# Swapping residues in an antibody Fv against a LEA-2 domain protein

The target is a late embryogenesis abundant protein with a LEA-2 subgroup domain, from the plant tribe Camelineae. The sequence used may cover just one domain. The site lies mostly on beta strands and mixes charged, polar and hydrophobic side chains.

Target sequence: MVRSNDVKFQVYDVELTHFDLESNNNLQYSLSLNLSIRNSKSSIGIHYDRFEATVYYMNQRLGAVPMPLFYLGSKSTTLLRALFEGQTLVLLNGNERKKFEDDQKTGVYRIDLKLSINFRVMVLHLVTWPMKPIVRCHLKIPLALGSSNSNGRFDFQSTRCHVGF

Starting Fv: VH: EVQLQQSGVELVRAGSSVKMSCKASGYTFTGYYMNWVKQRPGQGLEWIGYNYVSTGYTTYNEKFKGKTTLTVDKSSNTAYMQLRSLTSEDSAVYFCARDAEYLPPGILEYWGQGTTLTVSS VL: DIQMTQIPSSLSASLGDRVSISCRASQDINMFLNWYQQKPDGTIKLLIYFTSNLLSGVPSRFSGSGSGTDYSLTISNLEQEDIATYFCQQDYKRTVTFGGGTKLEIK

A model of the two together, with the target as the first chain:
């Protein structure tokens, strides 16, 4: 049996190099998200059969990318990087546009990540329990300014994600 | 097959500038980070910086700011590094290196063969 | 800056030996430690990332371990092709620093 605290999903680093909403409502973006994924259980392994990462701004979908599939053994951690690049039509109401302007002013954008996963649990060499968790991460992502920001004001805070079954 | 083909040996006078190239093939050039690394004779490796090819976004090691300029030409799948105000301390082998797919950009999976720079006084 | 110290700077061993190379960081790098091999002709390849993850195509006689500030690369059953200089490298918090290297020779 796999519980929400038996698997840990964490966004430990981000790089947002482009985030421009044009007057025609076309949002151009370039975002890199670095994830760590941990299986904390000593008695199970996990086969990841489907893994898709989707990013949202103001509850509007920006883009989705498929991720590599893998097996994660007991007490093991792996790293993944998801790259989101593109442009999409984003229609913001008056309140949402004010929030966008606030984010633009601070240089820190509130972006949501959703991981849609199918995985199978292996216990005692038997693969018996397919599960379809949804992982949600609420990120405060600073716009990159070149070299690493040593001032600390806009440093990204590592974010543990919520896992739902 | 991913390949990074670097330009040939450079012999230049102190005080001048040099621009070396790294031509990528076997993968989609955009969507990856191109890194540059310096190796002086008998010394270890020093990271210079990277370009994120899709946007041209560049990050430099503080030690190399003002000394180097990293650029990319997407139409020719080529990354460039320019060194200015050359001194004997700049004599080294310079590598380009690409990050690993789906892994953090500091993990350098593919390396060019290196360009040897010799700076004469 | 995070400084990386490799020990030993050179190592002489016989075919079939097990050897270990030590890499110490000046601060906790949270397992963000990679290993590279540079052959005598100057070519470089990645062996291991994130302390212990072996890159595809790298022989299983290579392994990595460690945590915190202390890390190691182990080569079991040493072969002639393993003659090279080995570098550790950290990539913690968007910084990149290499160790000084360990030159491996066969007796």
């Amino acid at each position: 049996m796999v519980r929400s605290n038996d698997v840990k999903f964490q966004v430990y680093d981000v790089e947002l190099t482009h985030f421009d909403l044009e007057s025609n409502n076309n949002l151009q973006y370039s975002l890199s998200l670095n994830l760590s994924i941990r299986n904390s259980k000593s008695s199970i392994g996990i086969h990841y059969d489907r893994f898709e990462a989707t990013v949202y701004y103001m509850n509007q979908r920006l883009g989705a990318v498929p991720m590599p599939l893998f097996y994660l053994g007991s007490k093991s951690t792996t790293l993944l990087r998801a790259l989101f690049e593109g442009q999409t039509l984003v229609l913001l109401n008056g309140n949402e546009r004010k929030k966008f302007e606030d984010d633009q002013k601070t240089g820190v954008y509130r972006i949501d990540l959703k991981l849609s996963i199918n995985f199978r649990v292996m216990v005692l060499h038997l693969v018996t329990w397919p599960m379809k968790p949804i992982v949600r991460c609420h990120l405060k992502i600073p716009l990159a300014l070149g070299s690493s920001n040593s001032n600390g004001r806009f440093d990204f805070q590592s974010t543990r994600c919520h896992v739902g079954f | 097959e991913v390949q990074l083909q670097q330009s040939g040996v450079e012999l230049v006078r102190a005080g001048s500038s040099v621009k070396m190239s790294c031509k990528a093939s076997g993968y989609t050039f955009t969507g990856y980070y191109m890194n540059w690394v310096k190796q002086r004779p008998g010394q270890g490796l020093e990271w210079i910086g990277y370009n994120y090819v899709s946007t041209g976004y560049t990050t430099y090691n503080e030690k190399f700011k003002g000394k180097t300029t990293l650029t990319v030409d997407k139409s020719s799948n080529t990354a460039y590094m320019q060194l200015r105000s050359l001194t004997s301390e700049d004599s080294a082998v310079y590598f380009c290196a690409r990050d690993a797919e789906y892994l953090p950009p500091g993990i350098l999976e593919y390396w060019g063969q290196g360009t040897t720079l010799t700076v004469s006084s | 800056d995070i400084q990386m110290t490799q020990i030993p700077s050179s190592l002489s061993a016989s075919l079939g030996d097990r050897v270990s190379i030590s890499c110490r960081a000046s601060q906790d790098i949270n397992m963000f430690l990679n290993w590279y091999q540079q052959k005598p002709d100057g070519t470089i390849k990645l062996l291991i990332y994130f302390t212990s993850n072996l890159l595809s195509g790298v022989p299983s006689r290579f392994s990595g371990s460690g945590s915190g500030t202390d890390y190691s690369l182990t080569i079991s059953n040493l072969e002639q092709e393993d003659i090279a200089t080995y570098f550790c490298q950290q990539d913690y918090k968007r910084t990149v620093t290499f160790g000084g290297g360990t030159k491996l020779e066969i007796k």

All structures and binding effects below were computed, and none was measured. Numbering runs sequentially along each chain rather than following an antibody scheme. Binder residues are marked VH or VL, and unmarked residues belong to the target.

At the start, the VH loops contacted E15, R81, E85 and their surroundings, while VL met the strands around Y12 and L79. Each mutant was made from, and compared with, the best design up to that point, which I'll call the working design.

## VH Y57R

VH Y57, in CDR-H2, lay against E15, T17, A144 and G146 and hydrogen-bonded to the G146 backbone. With arginine there, predicted affinity increased over the starting design, and this mutant became the working design.

VH R57 traded those contacts for a salt bridge with E15. Elsewhere, VH Y50 lost its hydrogen bond to E15, and VL N53 gained one to the T77 backbone. A positive charge likely suited this acidic spot better than an aromatic ring.

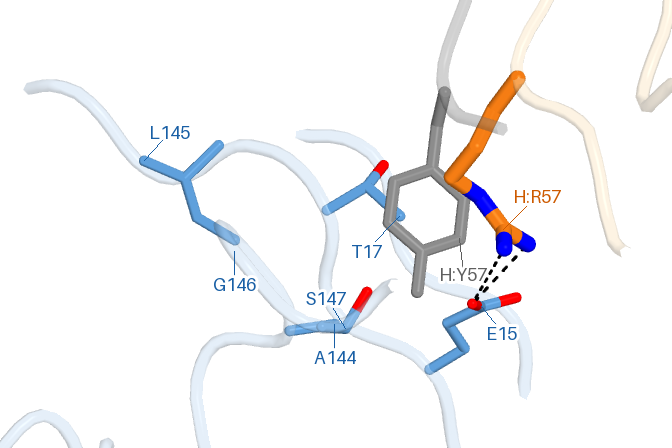
VH Y57R near E15, T17 and G146, with the old side chain in gray, the new one in orange and target residues in blue. Dashes in these pictures mark polar contacts in a single prediction; the description keeps to bonds found in a majority of the models.

## VH L103E

VH L103, in CDR-H3, rested its side chain on L79 and hydrogen-bonded through its backbone to R81. Relative to the working design, the glutamate mutant was predicted to bind far worse, and it was dropped.

It could not be placed reliably on the target, so its contacts are unknown. A carboxylate would plausibly be a poor partner for hydrophobic L79, even with R81 nearby.

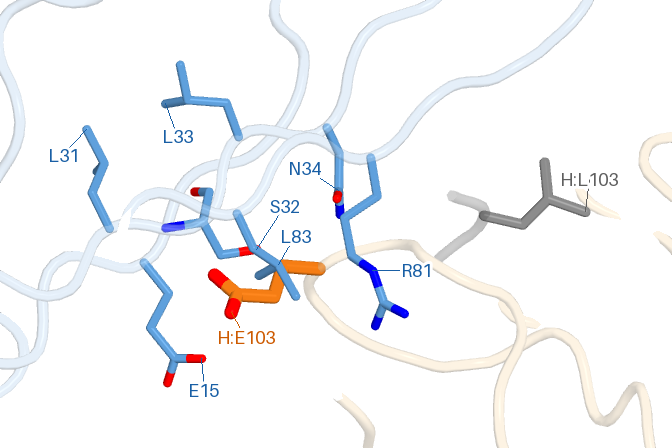
VH L103E laid onto the earlier design's pose, near E15, N34, R81 and L83.

## VH Y52V

VH Y52, in CDR-H2, hydrogen-bonded to E85. All told, the valine mutant bound more weakly in the prediction, so tyrosine stayed.

VH V52 held no lasting contact with the target, and the bond from VL N53 to T77 also disappeared. Valine is short and has no hydroxyl, so it probably could neither reach nor bond to E85.

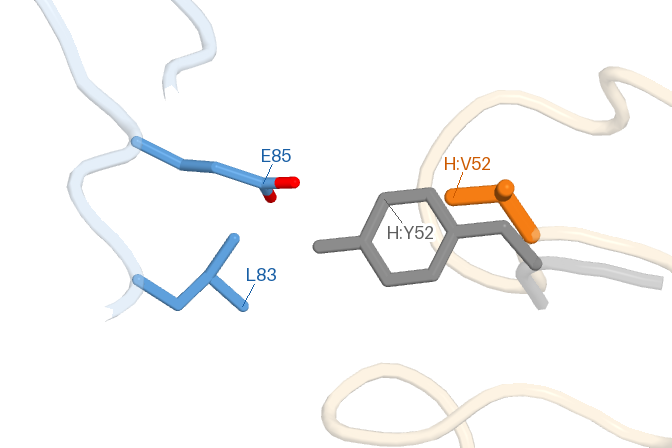
VH Y52V beside L83 and E85.

## VH L103I

This swap replaced the leucine touching L79 and R81 with its isomer. Carrying isoleucine, the Fv was expected to be a far weaker binder than the working design, and leucine was retained.

VH I103 only grazed L79 and R81, and neighboring VH Y102 lost contact with M67. With the glutamate result, this suggests that the position needed leucine's shape as well as its hydrophobicity. Branching closer to the backbone may have disturbed the loop.

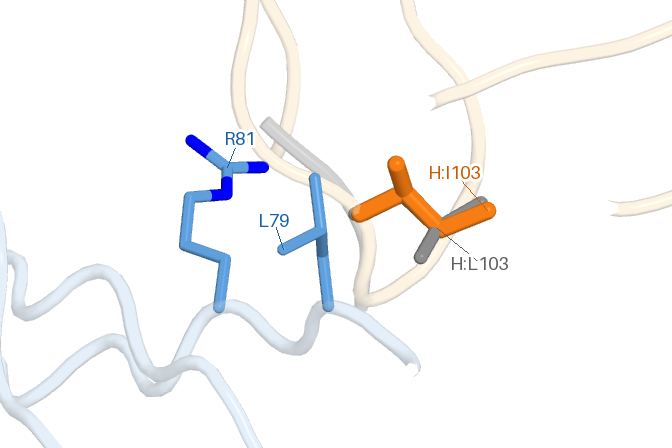
VH L103I beside L79 and R81.

## VL N53Q

VL N53, in CDR-L2, hydrogen-bonded to the T77 backbone. Predicted affinity fell sharply with glutamine, and the swap was discarded.

VL Q53 made only faint contact with T77. The amide was still there, but one extra methylene probably put it out of register with the backbone.

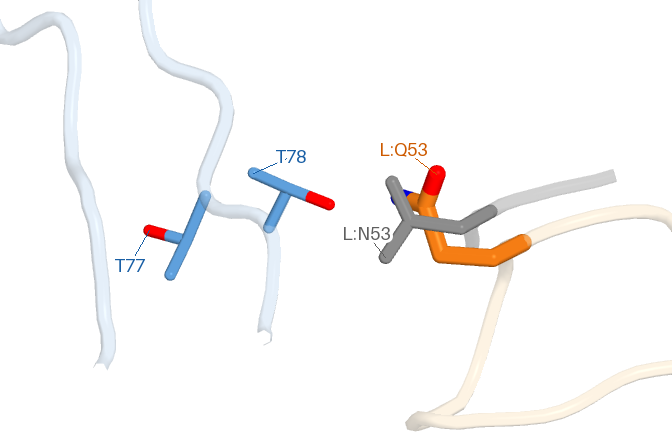
VL N53Q beside T77 and T78.

## VL N53Y

Here the asparagine bonded to T77 became a tyrosine. This mutant was predicted to bind far worse than the working design, so asparagine stayed.

No dependable binding arrangement emerged. My inference is that a bulky ring, like the longer glutamine, could not reproduce a close polar contact with the strand.

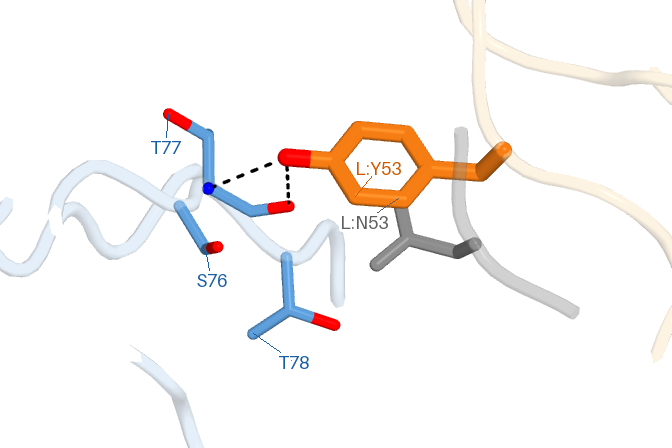
VL N53Y near S76, T77 and T78.

## VH Y33E/Y52N/Y102N and VL R94D

VH Y33 lay against R81, and VH Y52 bonded to E85. VH Y102 covered M67 and P68 and made a backbone-to-backbone hydrogen bond with R81. VL R94 formed salt bridges with D13 and E15 and bonded to the V14 backbone. Taken together, the swaps gave much weaker predicted binding, and the mutant was set aside.

Its position on the target was too uncertain to read contacts from. Removing aromatic surface while adding negative charge near an acidic patch could explain the loss, but no single swap can be blamed.

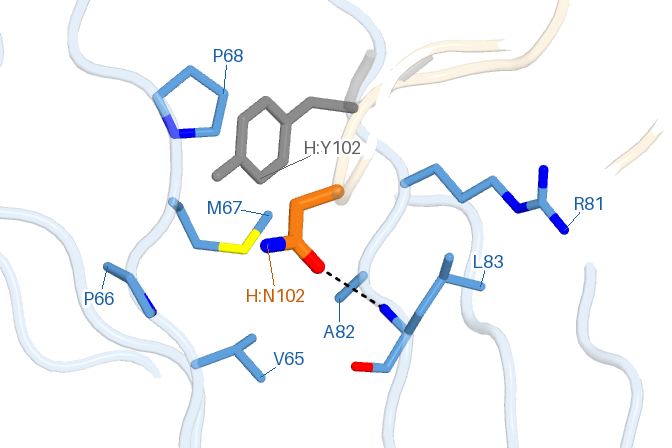
VH Y102N, one of this mutant's swaps, near M67, P68 and R81.

## VH P105R

VH P105, in CDR-H3, only brushed R81. With arginine, the Fv was modelled as a stronger binder, and this became the working design.

VH R105 formed a salt bridge with E15. That apparently outweighed losing the contacts of VH Y33 with R81, VH S54 with E85 and VH L103 with L79. As at VH 57, the likely benefit was a long, positive side chain reaching E15.

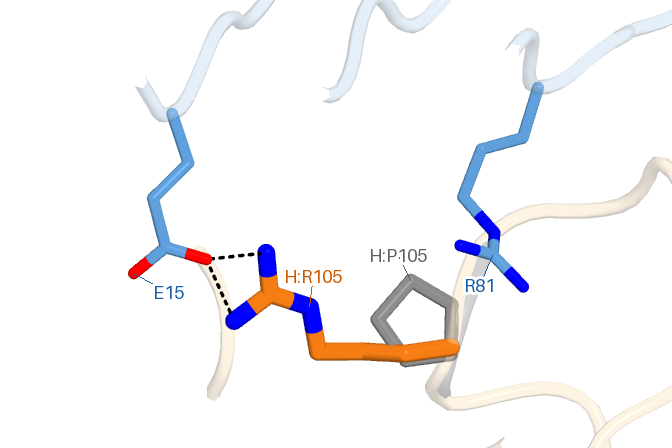
VH P105R beside E15 and R81.

## VH Y52L

VH Y52 now both leaned on E85 and hydrogen-bonded to it. Computed affinity decreased with leucine, and tyrosine was kept.

Like valine, leucine found no stable contact with the target. A larger aliphatic group was not enough, which suggests that tyrosine's reach, ring or hydroxyl mattered.

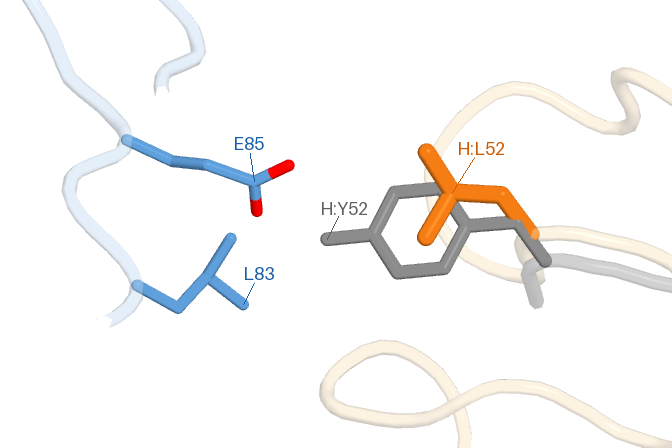
VH Y52L beside L83 and E85.

## VH Y102F

VH Y102 sat against M67 and P68, with its backbone bonded to that of R81. The phenylalanine mutant was predicted to bind about the same, so the working design was left alone.

VH F102 preserved all these contacts. The ring and backbone seem to have done the work, with the hydroxyl adding little.

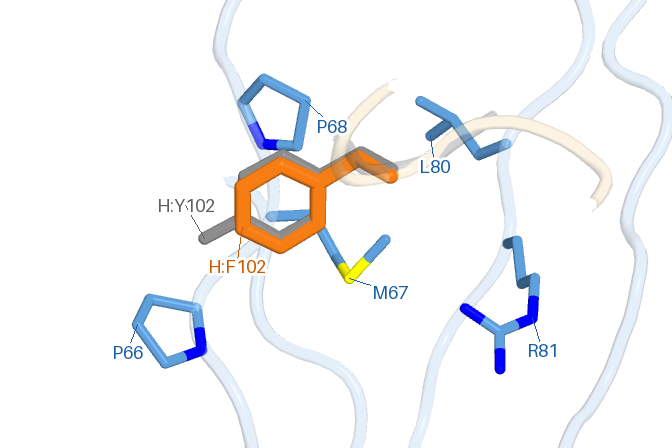
VH Y102F near M67, P68 and R81.

## VL F50V

VL F50, in CDR-L2, lay across T77 and L79. Overall, the valine mutant bound far more weakly in the calculation and was not taken forward.

It gave no trustworthy placement on the target. Valine is hydrophobic too, but was probably too small to cover the surface that the ring had spanned.

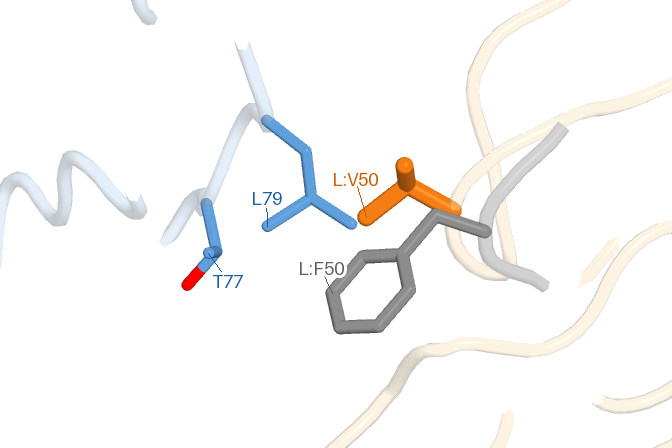
VL F50V beside T77 and L79.

## VL N53P

This swap put proline in place of the asparagine bonded to the T77 backbone. The resulting Fv was predicted to be a weaker binder than the working design, and asparagine remained.

VL P53 made no persistent contact, and VL Y49 lost a hydrogen bond to T78. VH gained contacts, with Y33 touching R81, S54 bonding to E85 and R57 touching T17, but these apparently did not compensate. Proline cannot donate a hydrogen bond, so all three replacements point to a need for asparagine's short amide.

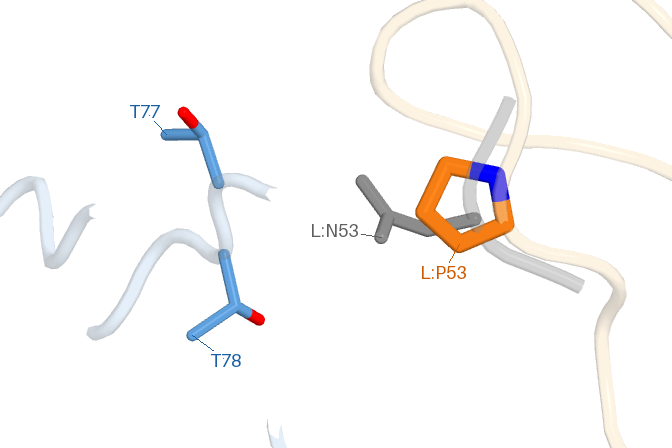
VL N53P beside T77 and T78.

## VH F29S/G31S/E101Q and VL R94D

VH F29 and VH E101 had no consistent target contacts, and VH G31 only skimmed R81 and L83. VL R94 still formed salt bridges with D13 and E15 and bonded to the V14 backbone. Predicted affinity rose with these swaps, and all were carried into the working design.

In CDR-H1, VH S29 and VH S31 both hydrogen-bonded to E85. VH S31 also touched L83 and bonded through its backbone to R81. VH Q101 just reached R81, while VL D94 no longer engaged the target. VH T55 gained contact with T17, and VH Y52 lost its bond to E85.

The serines may have taken over at E85, but no swap was tested alone, so none can claim the gain. VL R94D appeared in both a losing and a winning mutant, leaving its own effect unknown.

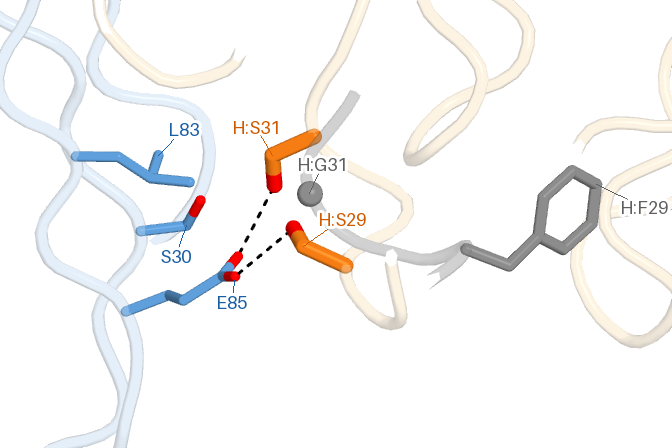
VH G31S and VH F29S near the target's S30, L83 and E85.

## VH P104R

VH P104, in CDR-H3, nestled against N34 and L79. Relative to the working design, the arginine mutant was predicted to bind worse, so proline stayed.

VH R104 touched and hydrogen-bonded to Y12, and VH A100 gained a backbone bond to R81. However, VH S31 lost its contacts with R81 and L83, and VH T55 left T17. This arginine found no acidic partner, and removing proline may have cost both a snug fit and loop rigidity.

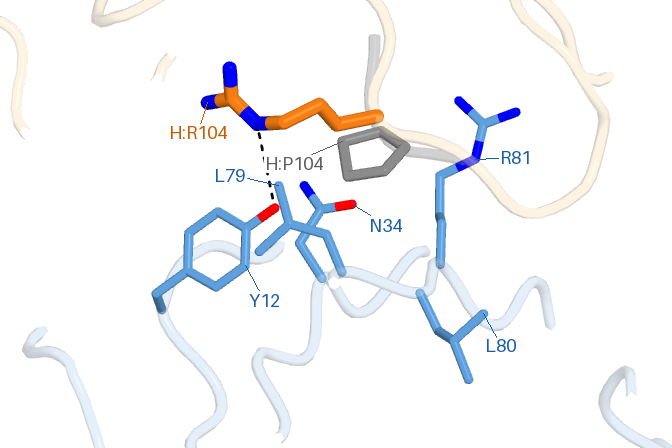
VH P104R near Y12, N34 and L79.

## The final design and what the target wants

The best design overall carried VH F29S/G31S/Y57R/E101Q/P105R and VL R94D. It was predicted to bind far better than the start, with a confidently modelled interface.

Final Fv: VH: EVQLQQSGVELVRAGSSVKMSCKASGYTSTSYYMNWVKQRPGQGLEWIGYNYVSTGRTTYNEKFKGKTTLTVDKSSNTAYMQLRSLTSEDSAVYFCARDAQYLPRGILEYWGQGTTLTVSS VL: DIQMTQIPSSLSASLGDRVSISCRASQDINMFLNWYQQKPDGTIKLLIYFTSNLLSGVPSRFSGSGSGTDYSLTISNLEQEDIATYFCQQDYKDTVTFGGGTKLEIK

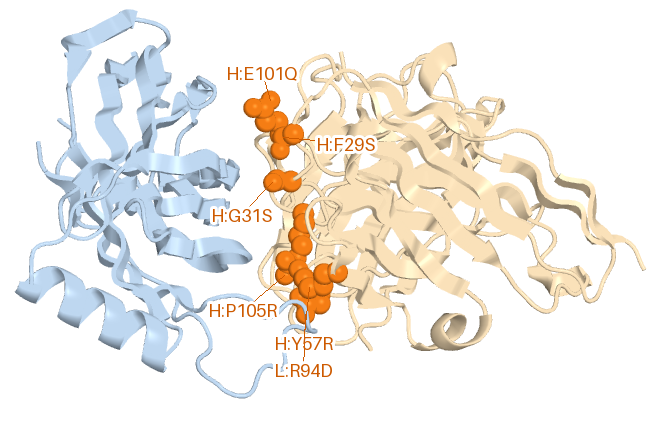
The final complex, with the target in pale blue, the binder in pale orange and side chains that differ from the start as orange spheres.

At E15, the predictions favored positive charge. Arginine helped at both VH 57 and VH 105, although only VH R57 retained its salt bridge in the final model. There, VH Y33 also bonded to E15, and VH Y52 lay against E15 and T17. At E85, the favored partners were hydroxyl groups, first VH Y52 and later VH S29 and VH S31.

The hydrophobic surfaces favored rings. VL F50 covered T77 and L79, VL F32 covered Y12 and L79, and VH P104 fitted against N34 and L79. At VH 102, either tyrosine or phenylalanine served against M67 and P68 while the backbone paired with R81. At T77 and T78, the preference was for the short amide of VL N53, with framework VL Y49 also bonding to T78.

The predictions argued against aliphatic replacements for VH Y52, shrinking VL F50, putting arginine at VH 104, and lengthening or removing the amide at VL 53. They also favored leucine over glutamate or isoleucine at VH 103, though its direct contacts had faded by the end. Even a conservative swap could be costly where the fit appeared to depend on shape.